The starting design is a 125-residue nanobody that sits with all three CDR loops against an acidic stretch of strands in its target, a gamma-butyrobetaine hydroxylase-like N-terminal domain-containing protein from a Marinimicrobia bacterium. Every structure and binding outcome here is computed rather than measured.

Target: MNEQQVQIKDTEIVNDYLLIQWTDETDSVISLRMMRDNCPCASCAGEKDVLGNVYKGPPLKMTAQSYQLKGLQPVGYYGLRPFWADSHTTGIYTIELLKELAAAE

Starting nanobody: QVQLVESGGGSVQAGGSLRLSCAASGKPFPILHTGWFRQAPGKEREGVAALRKLRGRTYYADSVKGRFTVSLDNAKNTVYLQMNSLKPEDTALYYCAAALGDKRLSLDESEYDYWGQGTQVTVSA

Computed backbone of the complex, before any changes:
Amino acid sequence: MNEQQVQIKDTEIVNDYLLIQWTDETDSVISLRMMRDNCPCASCAGEKDVLGNVYKGPPLKMTAQSYQLKGLQPVGYYGLRPFWADSHTTGIYTIELLKELAAAE
Amino acid sequence: QVQLVESGGGSVQAGGSLRLSCAASGKPFPILHTGWFRQAPGKEREGVAALRKLRGRTYYADSVKGRFTVSLDNAKNTVYLQMNSLKPEDTALYYCAAALGDKRLSLDESEYDYWGQGTQVTVSA
């Protein structure tokens, strides 16, 4: 790797936001709504077949609990796995996705 | 879109104390870093103290360590600067400044995007 490799150093939930400290000492903020609306798991984002067609299952019913966290688990140094209060746990947010979502705020 | 309003300035005798407040309003995202800066007459503006919202980490200029304390009230979206054991050389116009993201915890004013109008602190001998 020949460019800066930024990893997650710390996280904290404050109100309705996720705060991230990166290893280069910069900080990012993402709303929990932005995270949930862009969940990358197969159920939320769909799956592509070998022909590029996107398949999604039935739409999830969203409630207020869908936007509240029960927990947040690191995945190595490369991502985060939120445990939402509606029991949704299948999304793994890579550093690249987290940076993209923070920039889109 | 973020508005910062300082208050709590005034005149005090050397050895006294003052508490400055910086109230923030009108923003969709939390402020991630707050800094306090000061400018004495005829001098360049200098960083005094900084606070990171994440875990509440603080950083102070050597000239104020042990005398000044910065703190945050998340519920009121207000940052405080408690100034104790004040000296005449602390006389200055004090500014609060804020950064929303992609910045470092710093006493360098270039790391801050939003600034208040300032509040005067005068310390007489």

Numbering is sequential along each chain. In CDR1, Phe29 lies against target Tyr17 and Glu105, Pro30 against Tyr17 and Val29, and Leu32 across Asp27, Ser28 and Val29, while His33 hydrogen-bonds to Asp27. In CDR2, Arg52 forms salt bridges with target Glu25 and Asp27, and Arg55 with Asp10; between them, Lys53 and Leu54 cover target Leu19. In CDR3, Asp102 and Arg104 hydrogen-bond to the target backbone at Asp27 and Asp24, respectively.

The first mutant has aspartate in place of Pro30 and tyrosine in place of Leu32, and is predicted to bind far worse. Both original residues touch target Val29, and the mutant cannot be placed reliably. Added charge or added bulk could each disturb that nonpolar contact.

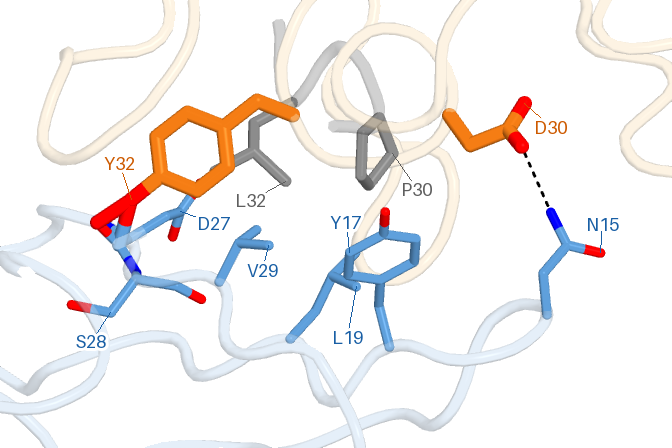
Aspartate for Pro30 and tyrosine for Leu32 near target Tyr17 and Val29, with old side chains gray, new ones orange and target residues blue. The close-ups each come from a single predicted structure, whose polar contacts are dashed; only those that persist from model to model count as bonds in the text.

With glutamine in place of Leu32 and asparagine in place of His33, the nanobody is much less likely to bind, by the model. The original pair converges on target Asp27. No dependable complex emerges, but glutamine may be too polar for leucine's spot, or asparagine too short for histidine's hydrogen bond.

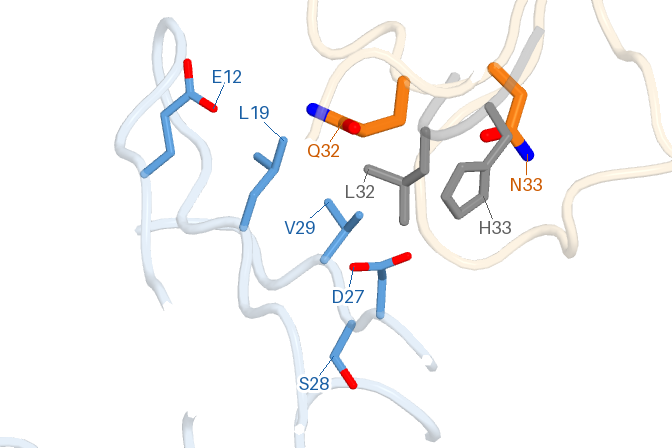
Glutamine for Leu32 and asparagine for His33, beside target Asp27, Ser28 and Val29.

Asparagine in place of Arg55, together with glutamate in place of Leu100, is predicted to impair binding severely. Besides its salt bridge, Arg55 hydrogen-bonds to the backbone of target Thr11 and lies against Glu12, whereas Leu100 only grazes target Val29. The new geometry is uncertain, but both substitutions make the binder more negative, which probably suits this acidic surface poorly.

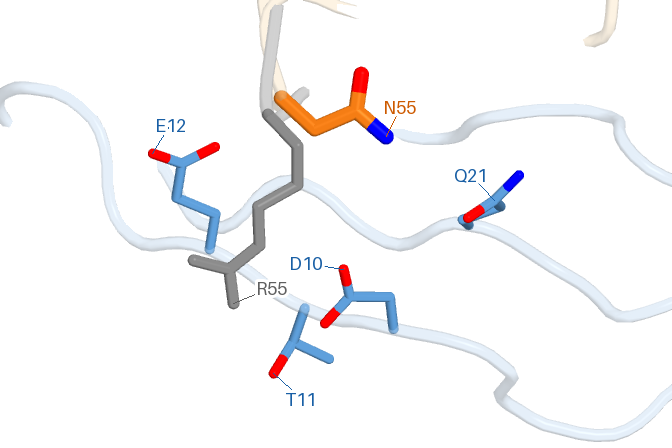
Asparagine for Arg55, overlaid on the earlier pose near target Asp10, Thr11 and Glu12.

Next come histidine in place of Arg55 and aspartate in place of Gly101, and predicted binding is far worse. Histidine is shorter than arginine and mostly neutral, a poor substitute opposite target Asp10, and the new aspartate puts an acid where glycine brushed target Asp27. Either could explain why the model settles on no clear arrangement.

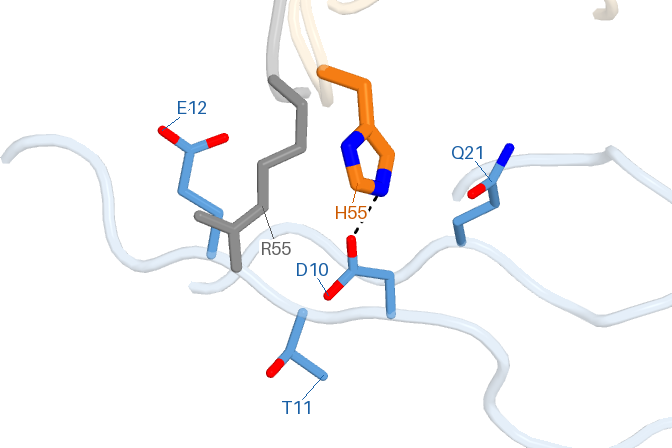
Histidine for Arg55, with target Asp10, Thr11 and Glu12.

Threonine in place of His33, on its own, makes binding much less likely, by the model. There is no trustworthy structure to inspect, but the loss belongs to this position. Threonine can donate a hydrogen bond, yet it probably cannot reach target Asp27 or lie against it as the ring does.

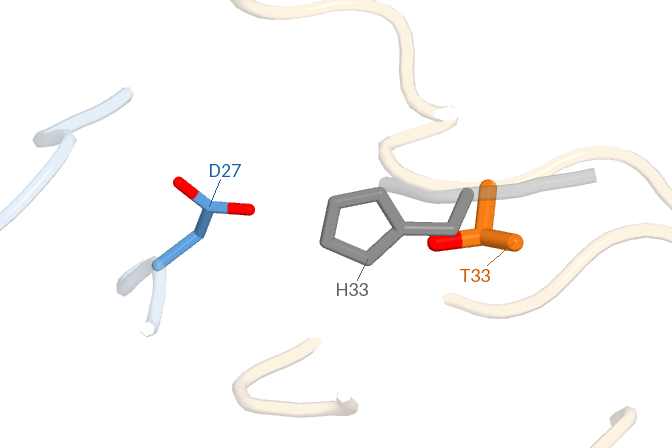
Threonine for His33, beside target Asp27.

A mutant with isoleucine in place of Leu54 and glycine in place of Arg55 is predicted to bind far worse. Leu54 nestles among target Asp10, Leu19, Ile20 and Gln21, where isoleucine's earlier branching may fit badly. Glycine removes the charge facing Asp10 and may loosen the loop. The mutant's placement is unresolved, and the two effects cannot be separated.

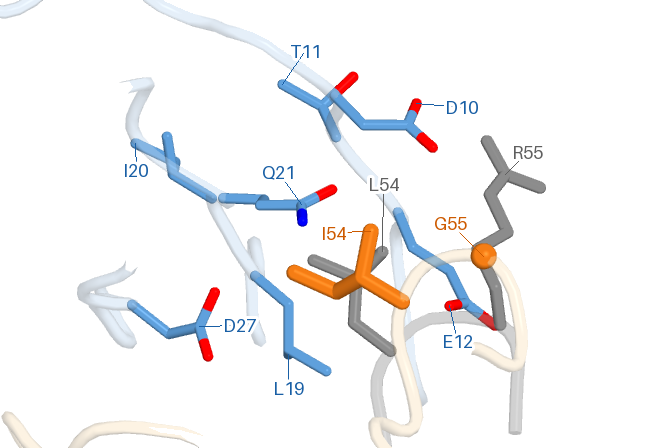
Isoleucine for Leu54 and glycine for Arg55, with target Asp10, Glu12, Leu19 and Gln21.

Tyrosine in place of Leu32, now alone, is predicted to impair binding heavily. Leucine's fit over target Asp27 to Val29 gives way to no convincing complex, suggesting that the ring is too large. This substitution could account for the first mutant's result, leaving the effect of aspartate at binder position 30 unknown.

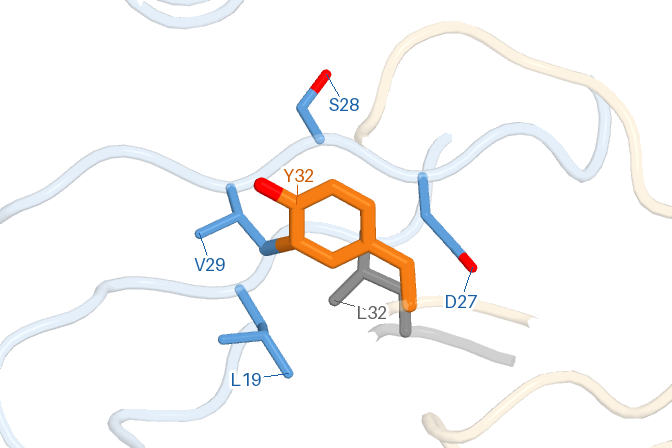
Tyrosine for Leu32, near target Leu19, Asp27, Ser28 and Val29.

Valine in place of Phe29 and isoleucine in place of Arg55 leave the nanobody far less likely to bind, by the model. Valine offers less surface to target Tyr17 and Glu105, and isoleucine cannot form a salt bridge with target Asp10. Either loss may matter, though the new contacts are too uncertain to read.

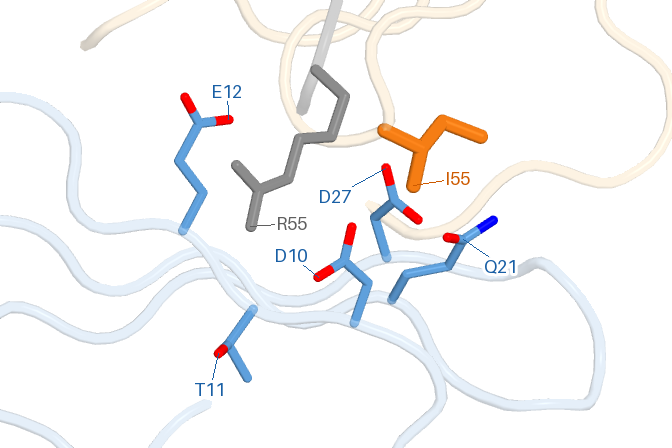
Isoleucine for Arg55, overlaid on the earlier pose beside target Asp10, Thr11 and Glu12.

With glutamine in place of His33 and isoleucine in place of Leu54, predicted binding is much worse. The substitutions affect the hydrogen bond to target Asp27 and the packing around target Leu19, and no reliable orientation is found. Since isoleucine has appeared only beside changes at other interface positions, its own cost is unclear.

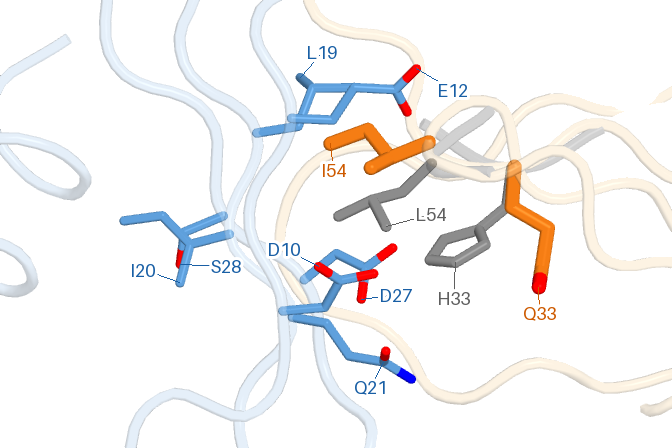
Glutamine for His33 and isoleucine for Leu54, overlaid on the earlier pose with target Leu19, Gln21 and Asp27.

Glutamine in place of Gly101, still on the starting design, is predicted to improve binding. Where glycine hardly met target Asp27, glutamine hydrogen-bonds to the backbone of target Val29 and Ala102 and rests against that alanine. The gain plausibly comes from bridging a strand and a helix with a neutral amide, and it arrives even though binder Phe29 loses contact with target Tyr17. This mutant becomes the running best.

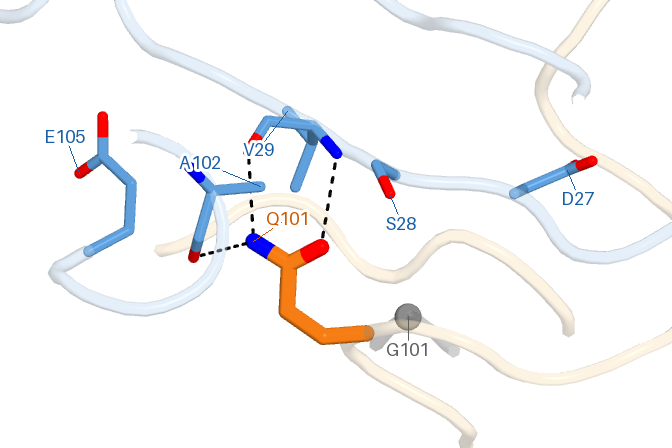
Glutamine for Gly101, with target Asp27, Val29 and Ala102.

On that background, lysine in place of Arg104 leaves predicted binding about the same. Lysine gives up the hydrogen bond to the backbone of target Asp24 and lies along Glu25 and Thr26. That bond seems dispensable, at least while a long, positive side chain remains. The running best keeps arginine.

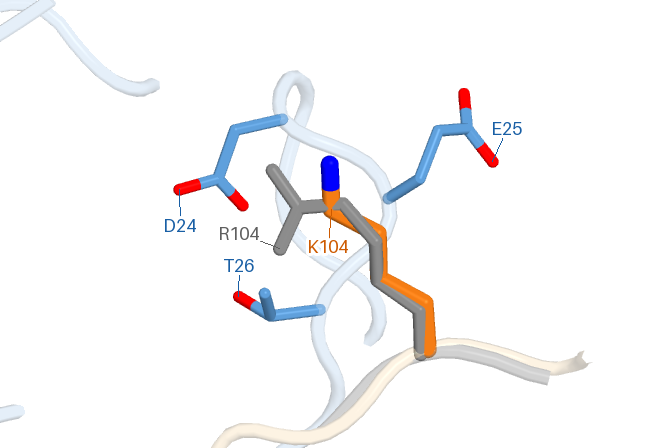
Lysine for Arg104, beside target Asp24, Glu25 and Thr26.

Leucine in place of Pro30, combined with arginine in place of Lys103, makes the nanobody more likely to bind, by the model. Leu30 trades proline's contacts with target Tyr17 and Val29 for Glu105, and binder Phe29 regains Tyr17. Arg103 only skims target Glu25 to Asp27, without the main-chain hydrogen bond that Lys103 made to Asp27. CDR1 may settle better without proline, but neither substitution can be credited alone. Both join Gln101 in the running best.

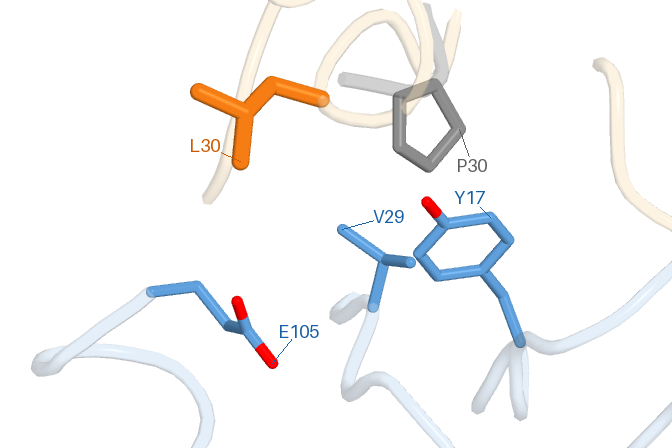
Leucine for Pro30, with target Tyr17, Val29 and Glu105.

Asparagine in place of Arg55, this time as the only substitution, is predicted to impair binding greatly. Asparagine hydrogen-bonds to target Glu12, but the Asp10 salt bridge and the Thr11 backbone bond are gone. Binder Phe29 and Leu30 also leave target Glu105, and Arg52 leaves target Gln21. New hydrogen bonds from binder Asp102 and Arg103 to target Ser28 and Asp27 apparently cannot compensate, which suggests that Arg55 helps seat the whole interface.

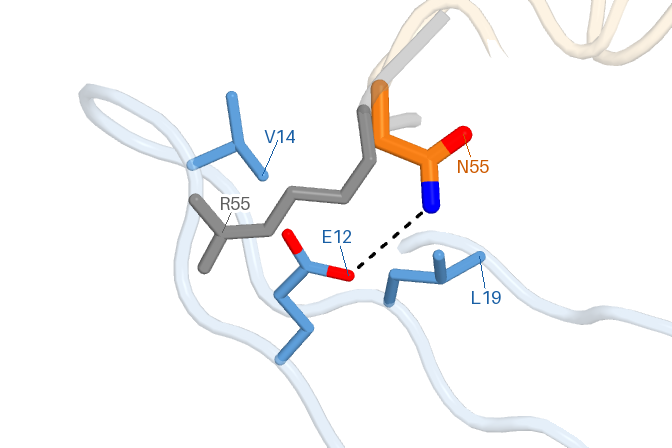
Asparagine for Arg55, with the earlier binder overlaid on the new pose near target Glu12, Val14 and Leu19.

With phenylalanine in place of Leu32, the mutant is predicted to bind far worse than the running best. As with tyrosine, the model cannot position it with any assurance. That points to aromatic bulk over target Asp27 to Val29, more than tyrosine's hydroxyl, as the difficulty.

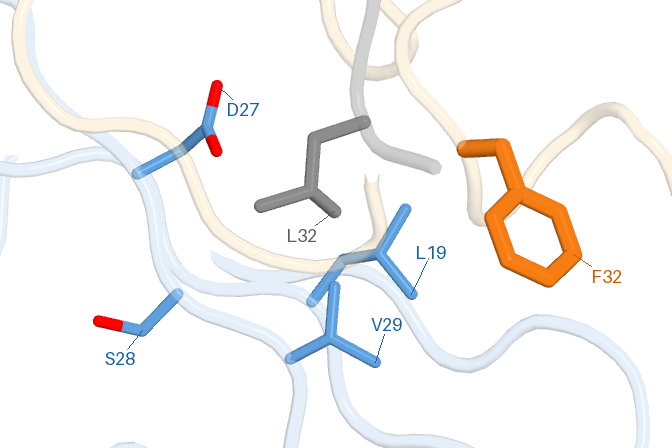
Phenylalanine for Leu32, near target Leu19, Asp27, Ser28 and Val29.

Asparagine in place of Leu54 and histidine in place of Arg55 make binding far less likely, by the model. A polar amide replaces the hydrophobic group against target Leu19 and Ile20, and the arginine facing target Asp10 is removed. Both plausibly hurt, although no credible structure shows how.

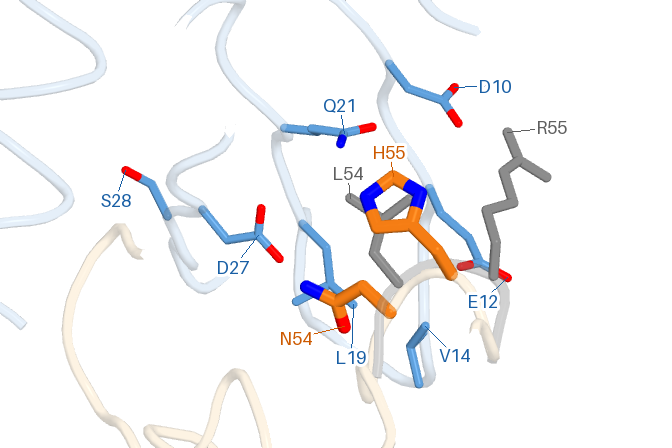
Asparagine for Leu54 and histidine for Arg55, overlaid on the earlier pose with target Asp10, Glu12 and Leu19.

Leucine in place of Gln101, with tyrosine in place of Arg103, is predicted to impair binding sharply. Leucine's side chain cannot hydrogen-bond to the backbone of target Val29 or Ala102, and tyrosine removes a positive charge near target Glu25 and Asp27. The binding mode is left undetermined, and either substitution may be responsible.

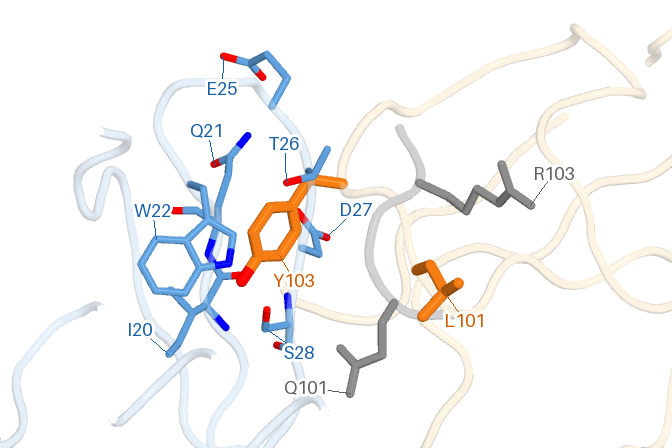
Leucine for Gln101 and tyrosine for Arg103, overlaid on the earlier pose near target Glu25, Thr26 and Asp27.

The best design overall therefore carries leucine in place of Pro30, glutamine in place of Gly101 and arginine in place of Lys103. It is predicted to bind far better than the start, with moderate confidence in the modelled interface.

Final nanobody: QVQLVESGGGSVQAGGSLRLSCAASGKPFLILHTGWFRQAPGKEREGVAALRKLRGRTYYADSVKGRFTVSLDNAKNTVYLQMNSLKPEDTALYYCAAALQDRRLSLDESEYDYWGQGTQVTVSA

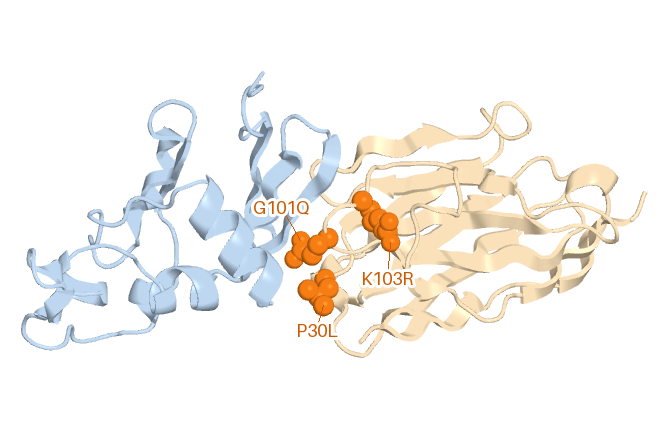
The whole final complex, with the target pale blue, the binder pale orange and side chains that differ from the start as orange spheres.

Against this target, the predictions favor long, positive side chains around compact hydrophobic packing. The clearest preferences are binder Arg55 reaching target Asp10, His33 bonding to target Asp27, and an aliphatic Leu32 over target Asp27 to Val29. Binder Arg52, Leu54 and Phe29 add charge and packing, though none is tested alone. Glutamine at binder position 101 extends the interface to the target's helix, Leu30 and Arg103 are favored as a pair, and position 104 accepts lysine or arginine. The predictions argue against aromatic rings at binder position 32, shorter neutral residues at 55 and the tested replacements for His33, and, more tentatively, against adding acids opposite this already acidic surface.